# Fitting a nanobody to an AlpA family regulator

A surface that mixes positive charges with oily side chains poses a chemical problem: how can a binder cover the nonpolar parts without cutting charged groups off from water and leaving them unpaired? Here that surface belongs to an AlpA family transcriptional regulator from an unclassified Acidovorax, and the binder is a nanobody. All structures and binding outcomes below are computed predictions, not experimental findings.

Target sequence: MHASSAIEASGTRILRLPDTLKKTGLSKSGIYQRIRARTFPQPVRLGARAVGFVEREVDAFLSELMAKRTHAEGAKR

Starting nanobody: QVQLVESGGGLVQAGGSLRLSCAASGRTFSDYNMAWFRQAPGKEREFVAAVVFNSITFYADSVKGRFTISRDNAKNTVFLQMNSLKPEDTAVYYCAAADGDYDIGDPSDAEYWGQGTQVTVSS

Predicted complex (target, then binder):
Amino acid sequence: MHASSAIEASGTRILRLPDTLKKTGLSKSGIYQRIRARTFPQPVRLGARAVGFVEREVDAFLSELMAKRTHAEGAKR
Amino acid sequence: QVQLVESGGGLVQAGGSLRLSCAASGRTFSDYNMAWFRQAPGKEREFVAAVVFNSITFYADSVKGRFTISRDNAKNTVFLQMNSLKPEDTAVYYCAAADGDYDIGDPSDAEYWGQGTQVTVSS
């Protein structure tokens, strides 16, 4: 029940590309295009041969999309 | 439907340099992670270098500090600058394209391969 404990805040997670696709609903080409355009979180190096995305940054991207929907609905209605 | 053609191989003395090019034709070059592999006679094909997500580079330990991978999306070309060459760098060098899943350096993840270019380093 304890929200926002230091343990929860320290639980930064890295998503590999497949989980990023599942979480966002974007296609692979859509992710690559947005990385090029800098409209998606930039990938981070995880080690000698691995790359991933910071989940908190992907979540922020998704939150921004939801905010745009809310503003668009308010503006039209 | 991507075709990859390597060039720039040849014979060079130890300590010398070569620059390999990999020209890609077909669609959507910028959507692929690109890599170089090499294969010496009697050995398995091994990872050399990769550029993923158009900007992040990886190198095999045996080539770090000597080789540099780069890509030019406008020219659909990937380069491998090889400096301080050693006889053990002698191999056929292959360009590969993979669709962004990864085990960077796993040849089974490559979707397309070039025909290869021979690099021979004499002692």

Numbering is sequential along each chain, not by an antibody scheme. Every change is to the binder, in its binding loops, CDR1 to CDR3. Each candidate is built from and compared with the baseline, the best design so far.

## The three binding loops

Problem: Would swapping the baseline for a candidate with threonine 57 to glutamine and aspartate 99 to tryptophan improve binding?

Solution: No, it is predicted to be a lateral move. CDR2 gains a longer polar side chain and CDR3 trades a charge for a ring, but neither this candidate nor the starting design docks reliably.

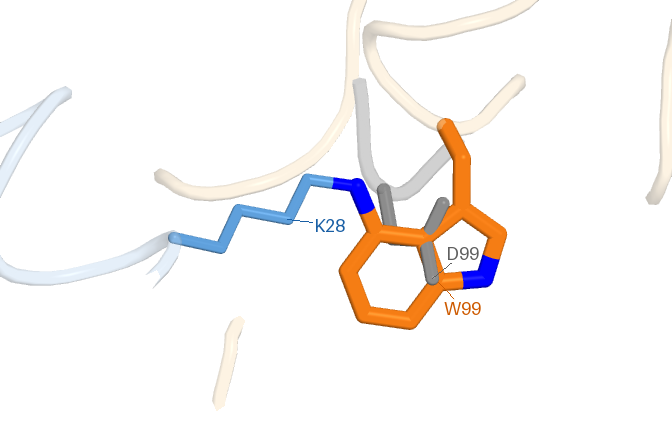
Aspartate 99 to tryptophan near target Lys28, with the old side chain gray, the new one orange and the target blue, as in all close-ups. Each close-up shows one of several predicted models, with close polar atoms joined by dashes; the text goes by what most predictions agree on, which may be fewer bonds.

Problem: How do threonine 57 to valine and aspartate 99 to serine rate as a modification?

Solution: Neutral, most likely. Removing a hydroxyl from CDR2 and a charge from CDR3 leaves the binder's placement unresolved.

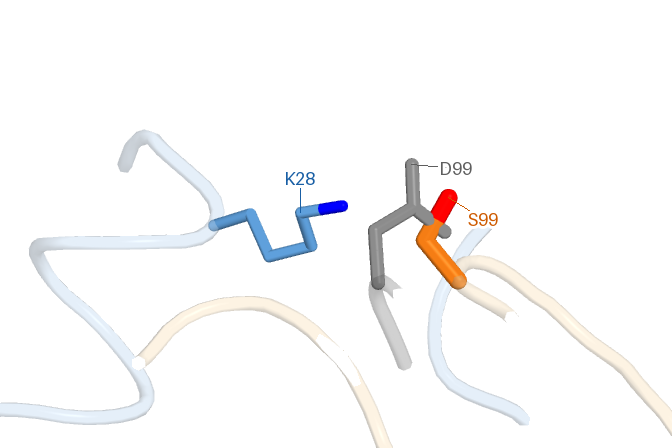
Aspartate 99 to serine, with target Lys28.

Problem: With aspartate 31, phenylalanine 53 and glycine 100 each changed to tryptophan, does the binder hold on as well?

Solution: No, it is predicted to hold less well. Each loop gains bulk, but there are no trustworthy contacts to explain the decline.

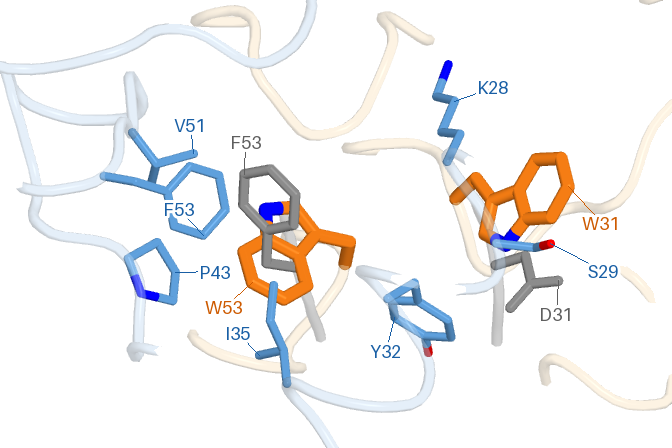
Phenylalanine 53 and aspartate 31 to tryptophan, with target Lys28, Tyr32, Ile35 and Val51.

## Binder position 56 and nearby loops

Problem: Do isoleucine 56 to lysine and glycine 100 to asparagine give a stronger or weaker binder?

Solution: Weaker, by prediction. An extra positive charge may suit this basic target poorly, though with docking uncertain that is conjecture.

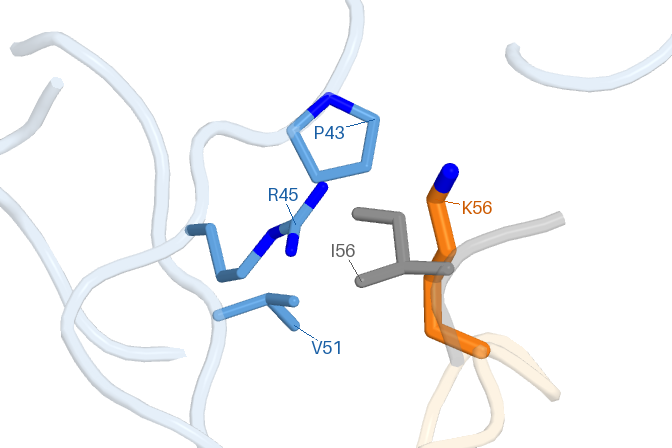
Isoleucine 56 to lysine, with target Pro43, Arg45 and Val51.

Problem: Are isoleucine 56 to glutamate, tyrosine 102 to alanine and isoleucine 104 to glutamine worth making?

Solution: Probably not; binding is predicted to fall. All three remove nonpolar surface, but no dependable complex shows which matters.

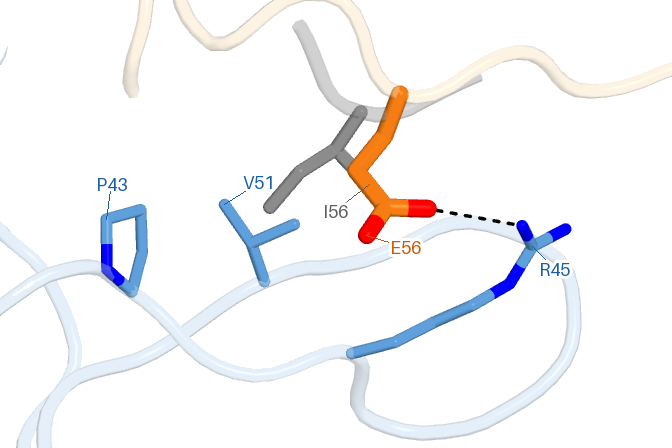
Isoleucine 56 to glutamate, with target Pro43, Arg45 and Val51.

Problem: Do isoleucine 56 to threonine and isoleucine 104 to leucine improve on the baseline?

Solution: No, predicted binding declines. Even these modest changes in polarity and branching fare worse, for reasons the unsettled model cannot reveal.

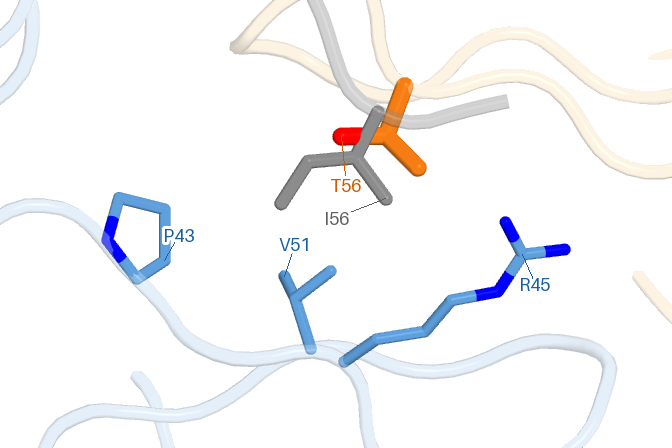
Isoleucine 56 to threonine, with target Pro43, Arg45 and Val51.

Problem: Would adopting aspartate 31 to glutamate, isoleucine 56 to proline and phenylalanine 58 to arginine be an improvement?

Solution: No, a setback is predicted. Proline constrains the CDR2 backbone and arginine replaces a ring with a charge, but no reliable contacts link either to the result.

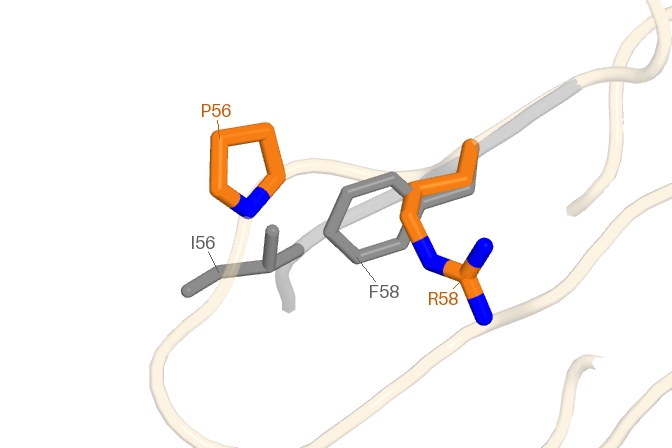
Phenylalanine 58 to arginine and isoleucine 56 to proline, with the old binder laid onto the new pose and no target residue close enough to draw.

Problem: How do phenylalanine 53 to leucine, isoleucine 56 to tryptophan and phenylalanine 58 to tryptophan rate?

Solution: Harmful, most likely. Reshaping the hydrophobic side chains of CDR2 yields no clear docking and no explanation. The starting design remains the baseline.

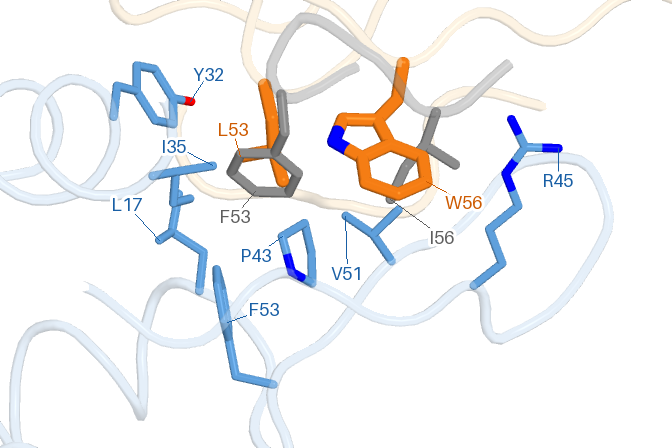
Phenylalanine 53 to leucine and isoleucine 56 to tryptophan, with target Tyr32, Ile35, Pro43, Arg45 and Val51.

## Across the binder's face

Problem: With asparagine 54 to tryptophan, aspartate 99 to tyrosine and glycine 100 to phenylalanine, does the binder hold on as well?

Solution: Yes, and far better, by prediction. A well-defined complex appears. Binder Trp54 rests against target Arg36, and binder Tyr99 against target Lys28, Ser29 and Tyr32, while binder Phe100 only grazes target Leu17 and Tyr32.

Flat rings can cover the long carbon stems of arginine and lysine, which may be why this helical face accepts them. No single change can claim the gain, and all three enter the baseline.

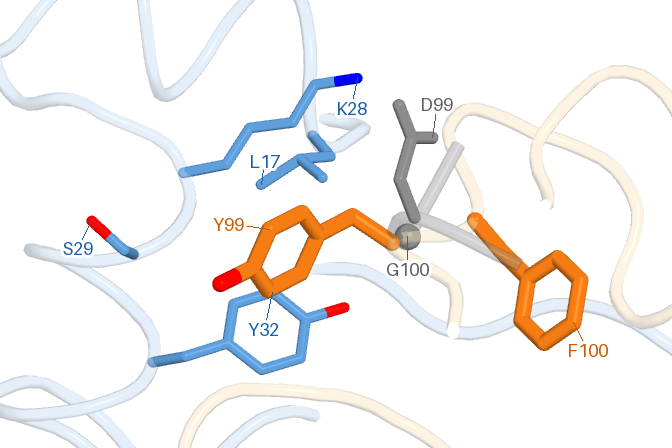
Aspartate 99 to tyrosine and glycine 100 to phenylalanine, with target Leu17, Lys28, Ser29 and Tyr32.

Problem: Do serine 30 to tryptophan, isoleucine 56 to tryptophan and tyrosine 102 to phenylalanine give a stronger or weaker binder?

Solution: Much stronger, by prediction. Binder Ile56 only brushes target Pro43, Arg45 and Val51, whereas Trp56 lies against all three and Val44, plausibly covering this strand surface more fully. Binder position 30 trades a hydrogen bond to target Arg36 for packing against it. Binder Phe102 keeps tyrosine's contacts with target Arg16 and Pro18.

All three carry forward. Trp56 also appeared in an earlier, weaker candidate, so its accompanying changes evidently matter.

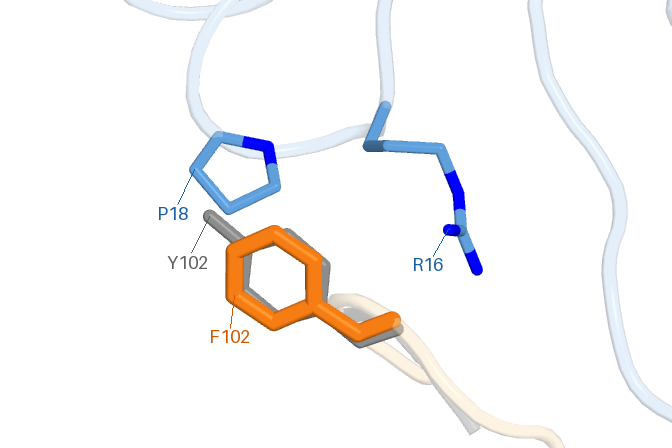
Tyrosine 102 to phenylalanine, with target Arg16 and Pro18.

Problem: Are phenylalanine 53 to tryptophan, phenylalanine 58 to glutamate and aspartate 101 to serine worth making?

Solution: Probably not; binding is predicted to fall sharply, and the docking becomes uncertain. In the baseline, binder Phe53 nestles against target Tyr32, Ile35, Pro43 and Val51, where tryptophan may be too large. Binder Phe58 covers target Arg45, Ala48, Arg49 and Val51. Binder Asp101 forms a salt bridge with target Lys28 that serine cannot make. Any of the three could be responsible.

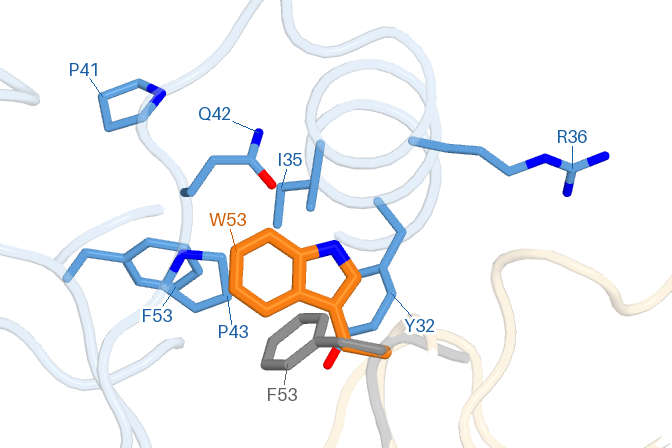
Phenylalanine 53 to tryptophan, laid onto the earlier pose, with target Tyr32, Ile35, Arg36 and Pro43.

Problem: Do aspartate 31 to glutamate, tryptophan 54 to arginine and tyrosine 99 to isoleucine improve on the baseline?

Solution: No, predicted binding declines greatly. Binder Glu31 loses aspartate's hydrogen bond to target Gln33 and salt bridge with target Arg36. Binder Arg54 hydrogen-bonds to the backbone of target Arg36, but gives up tryptophan's packing on target Tyr32, Ile35 and Arg36 and approaches target Arg38, which may repel it. Binder Ile99 gains a backbone hydrogen bond to target Lys28 but loses target Ser29. New contacts elsewhere apparently fail to compensate.

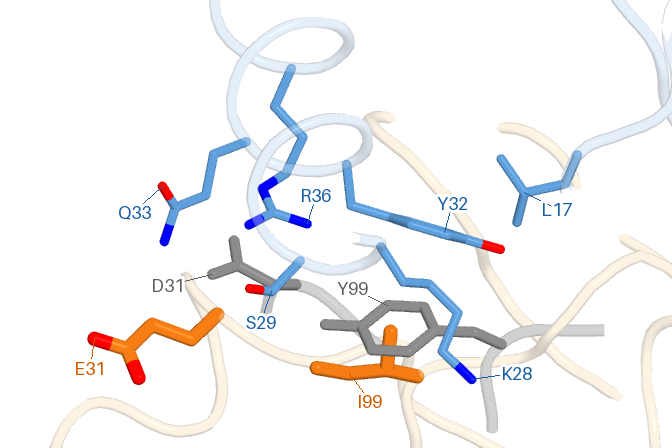
Tyrosine 99 to isoleucine and aspartate 31 to glutamate, with target Lys28, Tyr32, Gln33 and Arg36.

## Binder position 101 and CDR2

Problem: Would adopting threonine 57 to asparagine, aspartate 101 to arginine and glycine 105 to lysine be an improvement?

Solution: No, a large setback is predicted, with no reliable docking. In the baseline, binder Thr57 makes a backbone hydrogen bond to target Arg45, and binder Gly105 has no lasting contact. Reversing the charge that pairs with target Lys28 is a plausible cause, though it is not tested alone.

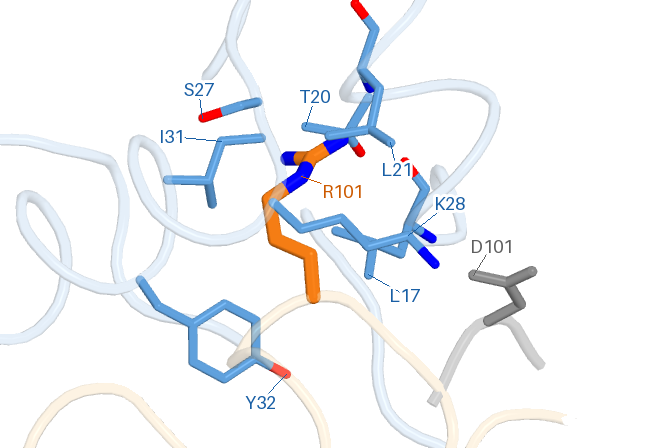
Aspartate 101 to arginine, laid onto the earlier pose, with target Leu17, Lys28 and Tyr32.

Problem: How do tryptophan 56 to isoleucine and aspartate 101 to methionine rate?

Solution: Very harmful, most likely. The complex is no longer well defined. Isoleucine offers the target strand less surface, and uncharged methionine cannot form the salt bridge with target Lys28. Either loss could matter.

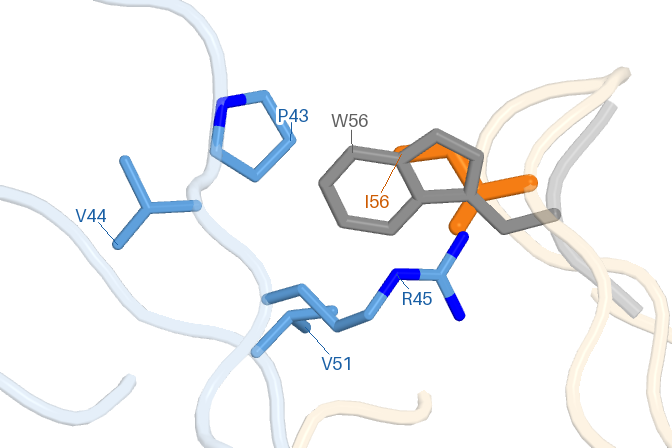
Tryptophan 56 to isoleucine, with target Pro43, Val44, Arg45 and Val51.

Problem: With tryptophan 56 to proline, phenylalanine 58 to valine and tyrosine 59 to tryptophan, does the binder hold on as well?

Solution: No, it is predicted to hold far less well, and its placement is unclear. Binder Tyr59 only skims target Arg49, so losing the two rings that cover target Arg45 and Val51 seems the likelier cause, even with binder Asp101 intact.

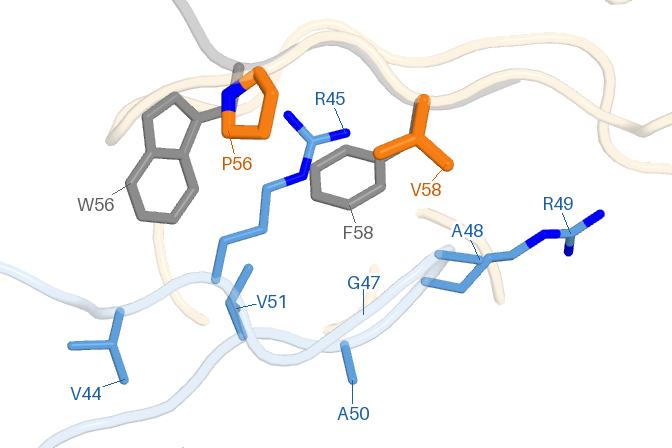
Phenylalanine 58 to valine and tryptophan 56 to proline, laid onto the earlier pose, with target Arg45, Ala48, Arg49 and Val51.

Problem: Do phenylalanine 53 to isoleucine, tryptophan 56 to tyrosine and aspartate 101 to asparagine give a stronger or weaker binder?

Solution: Much weaker, by prediction, with no settled complex. Two packing side chains shrink, and asparagine keeps aspartate's shape without its charge. Chemical resemblance is apparently not enough for this combination.

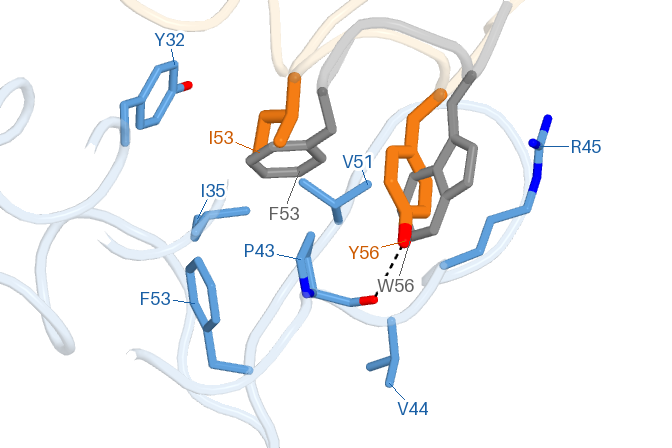
Phenylalanine 53 to isoleucine and tryptophan 56 to tyrosine, with target Tyr32, Ile35, Pro43, Arg45 and Val51.

## Binder position 102 and the other loops

Problem: Are aspartate 31 to threonine and phenylalanine 102 to tyrosine worth making?

Solution: Probably, yes; a gain in binding is predicted. Binder Thr31 still touches target Gln33, but loses the hydrogen bond to it and the salt bridge with target Arg36. Binder Tyr102 keeps the same contacts with target Arg16 and Pro18. The contacts do not explain the gain, but both changes enter the baseline.

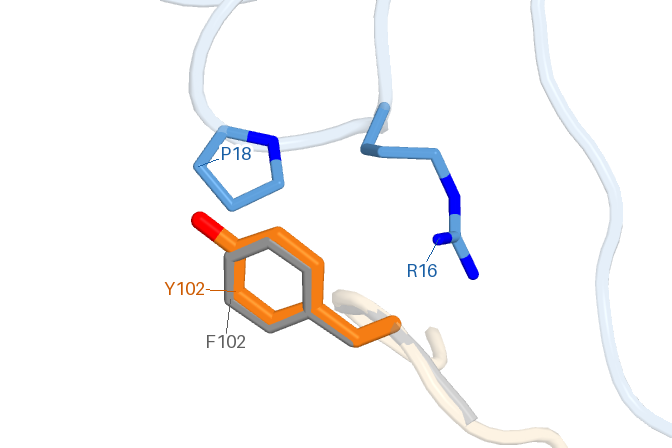
Phenylalanine 102 to tyrosine, with target Arg16 and Pro18.

Problem: Do tryptophan 56 to isoleucine, tyrosine 102 to phenylalanine and isoleucine 104 to glycine improve on the baseline?

Solution: No, predicted binding declines steeply. Binder Ile56 misses target Val44. Binder Gly104 keeps one backbone hydrogen bond to target Arg49 but loses another, along with isoleucine's packing. Binder Phe102 leaves target Arg16 and Pro18, and CDR1 contacts rearrange. Since Phe102 sits well in an earlier baseline, the two smaller side chains are the likelier cause.

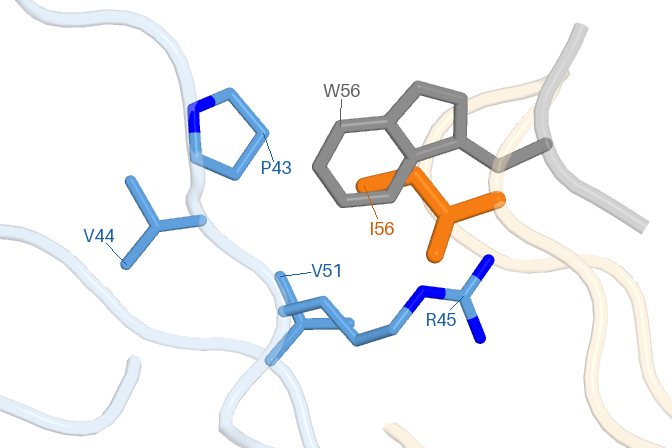
Tryptophan 56 to isoleucine, with target Pro43, Val44, Arg45 and Val51.

## The whole interface

The best design comes from the candidate that introduces Thr31 and restores Tyr102. It is predicted to bind far better than the start, and differs from it by Trp30, Thr31, Trp54, Trp56, Tyr99 and Phe100.

Final nanobody: QVQLVESGGGLVQAGGSLRLSCAASGRTFWTYNMAWFRQAPGKEREFVAAVVFWSWTFYADSVKGRFTISRDNAKNTVFLQMNSLKPEDTAVYYCAAAYFDYDIGDPSDAEYWGQGTQVTVSS

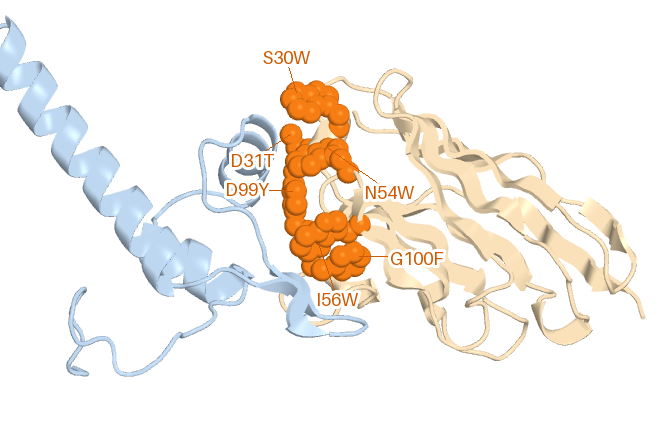
The final complex, with the target pale blue, the binder pale orange and side chains that differ from the start as orange spheres.

The predictions favor broad aromatic coverage, although every change is tested in combination. On the target's helical face, they favor binder Trp30 and Trp54 against Arg36, and binder Tyr99 across Lys28, Ser29 and Tyr32. Binder Phe53 spans the target's helix and strands, while binder Trp56 and Phe58 cover the target surface around Arg45.

They also favor keeping binder Asp101 opposite target Lys28, a ring at binder position 102 beside target Arg16 and Pro18, and binder Ile104 against target Arg49. Hydrogen bonds from binder Asn33 to target Tyr32, and from the backbone of binder Thr57 to target Arg45, complete the fit. Binder position 31 can do without its charge.

The predictions disfavor combinations that add positive charge, remove the acid at binder position 101, resize binder Phe53 or strip the large rings from CDR2.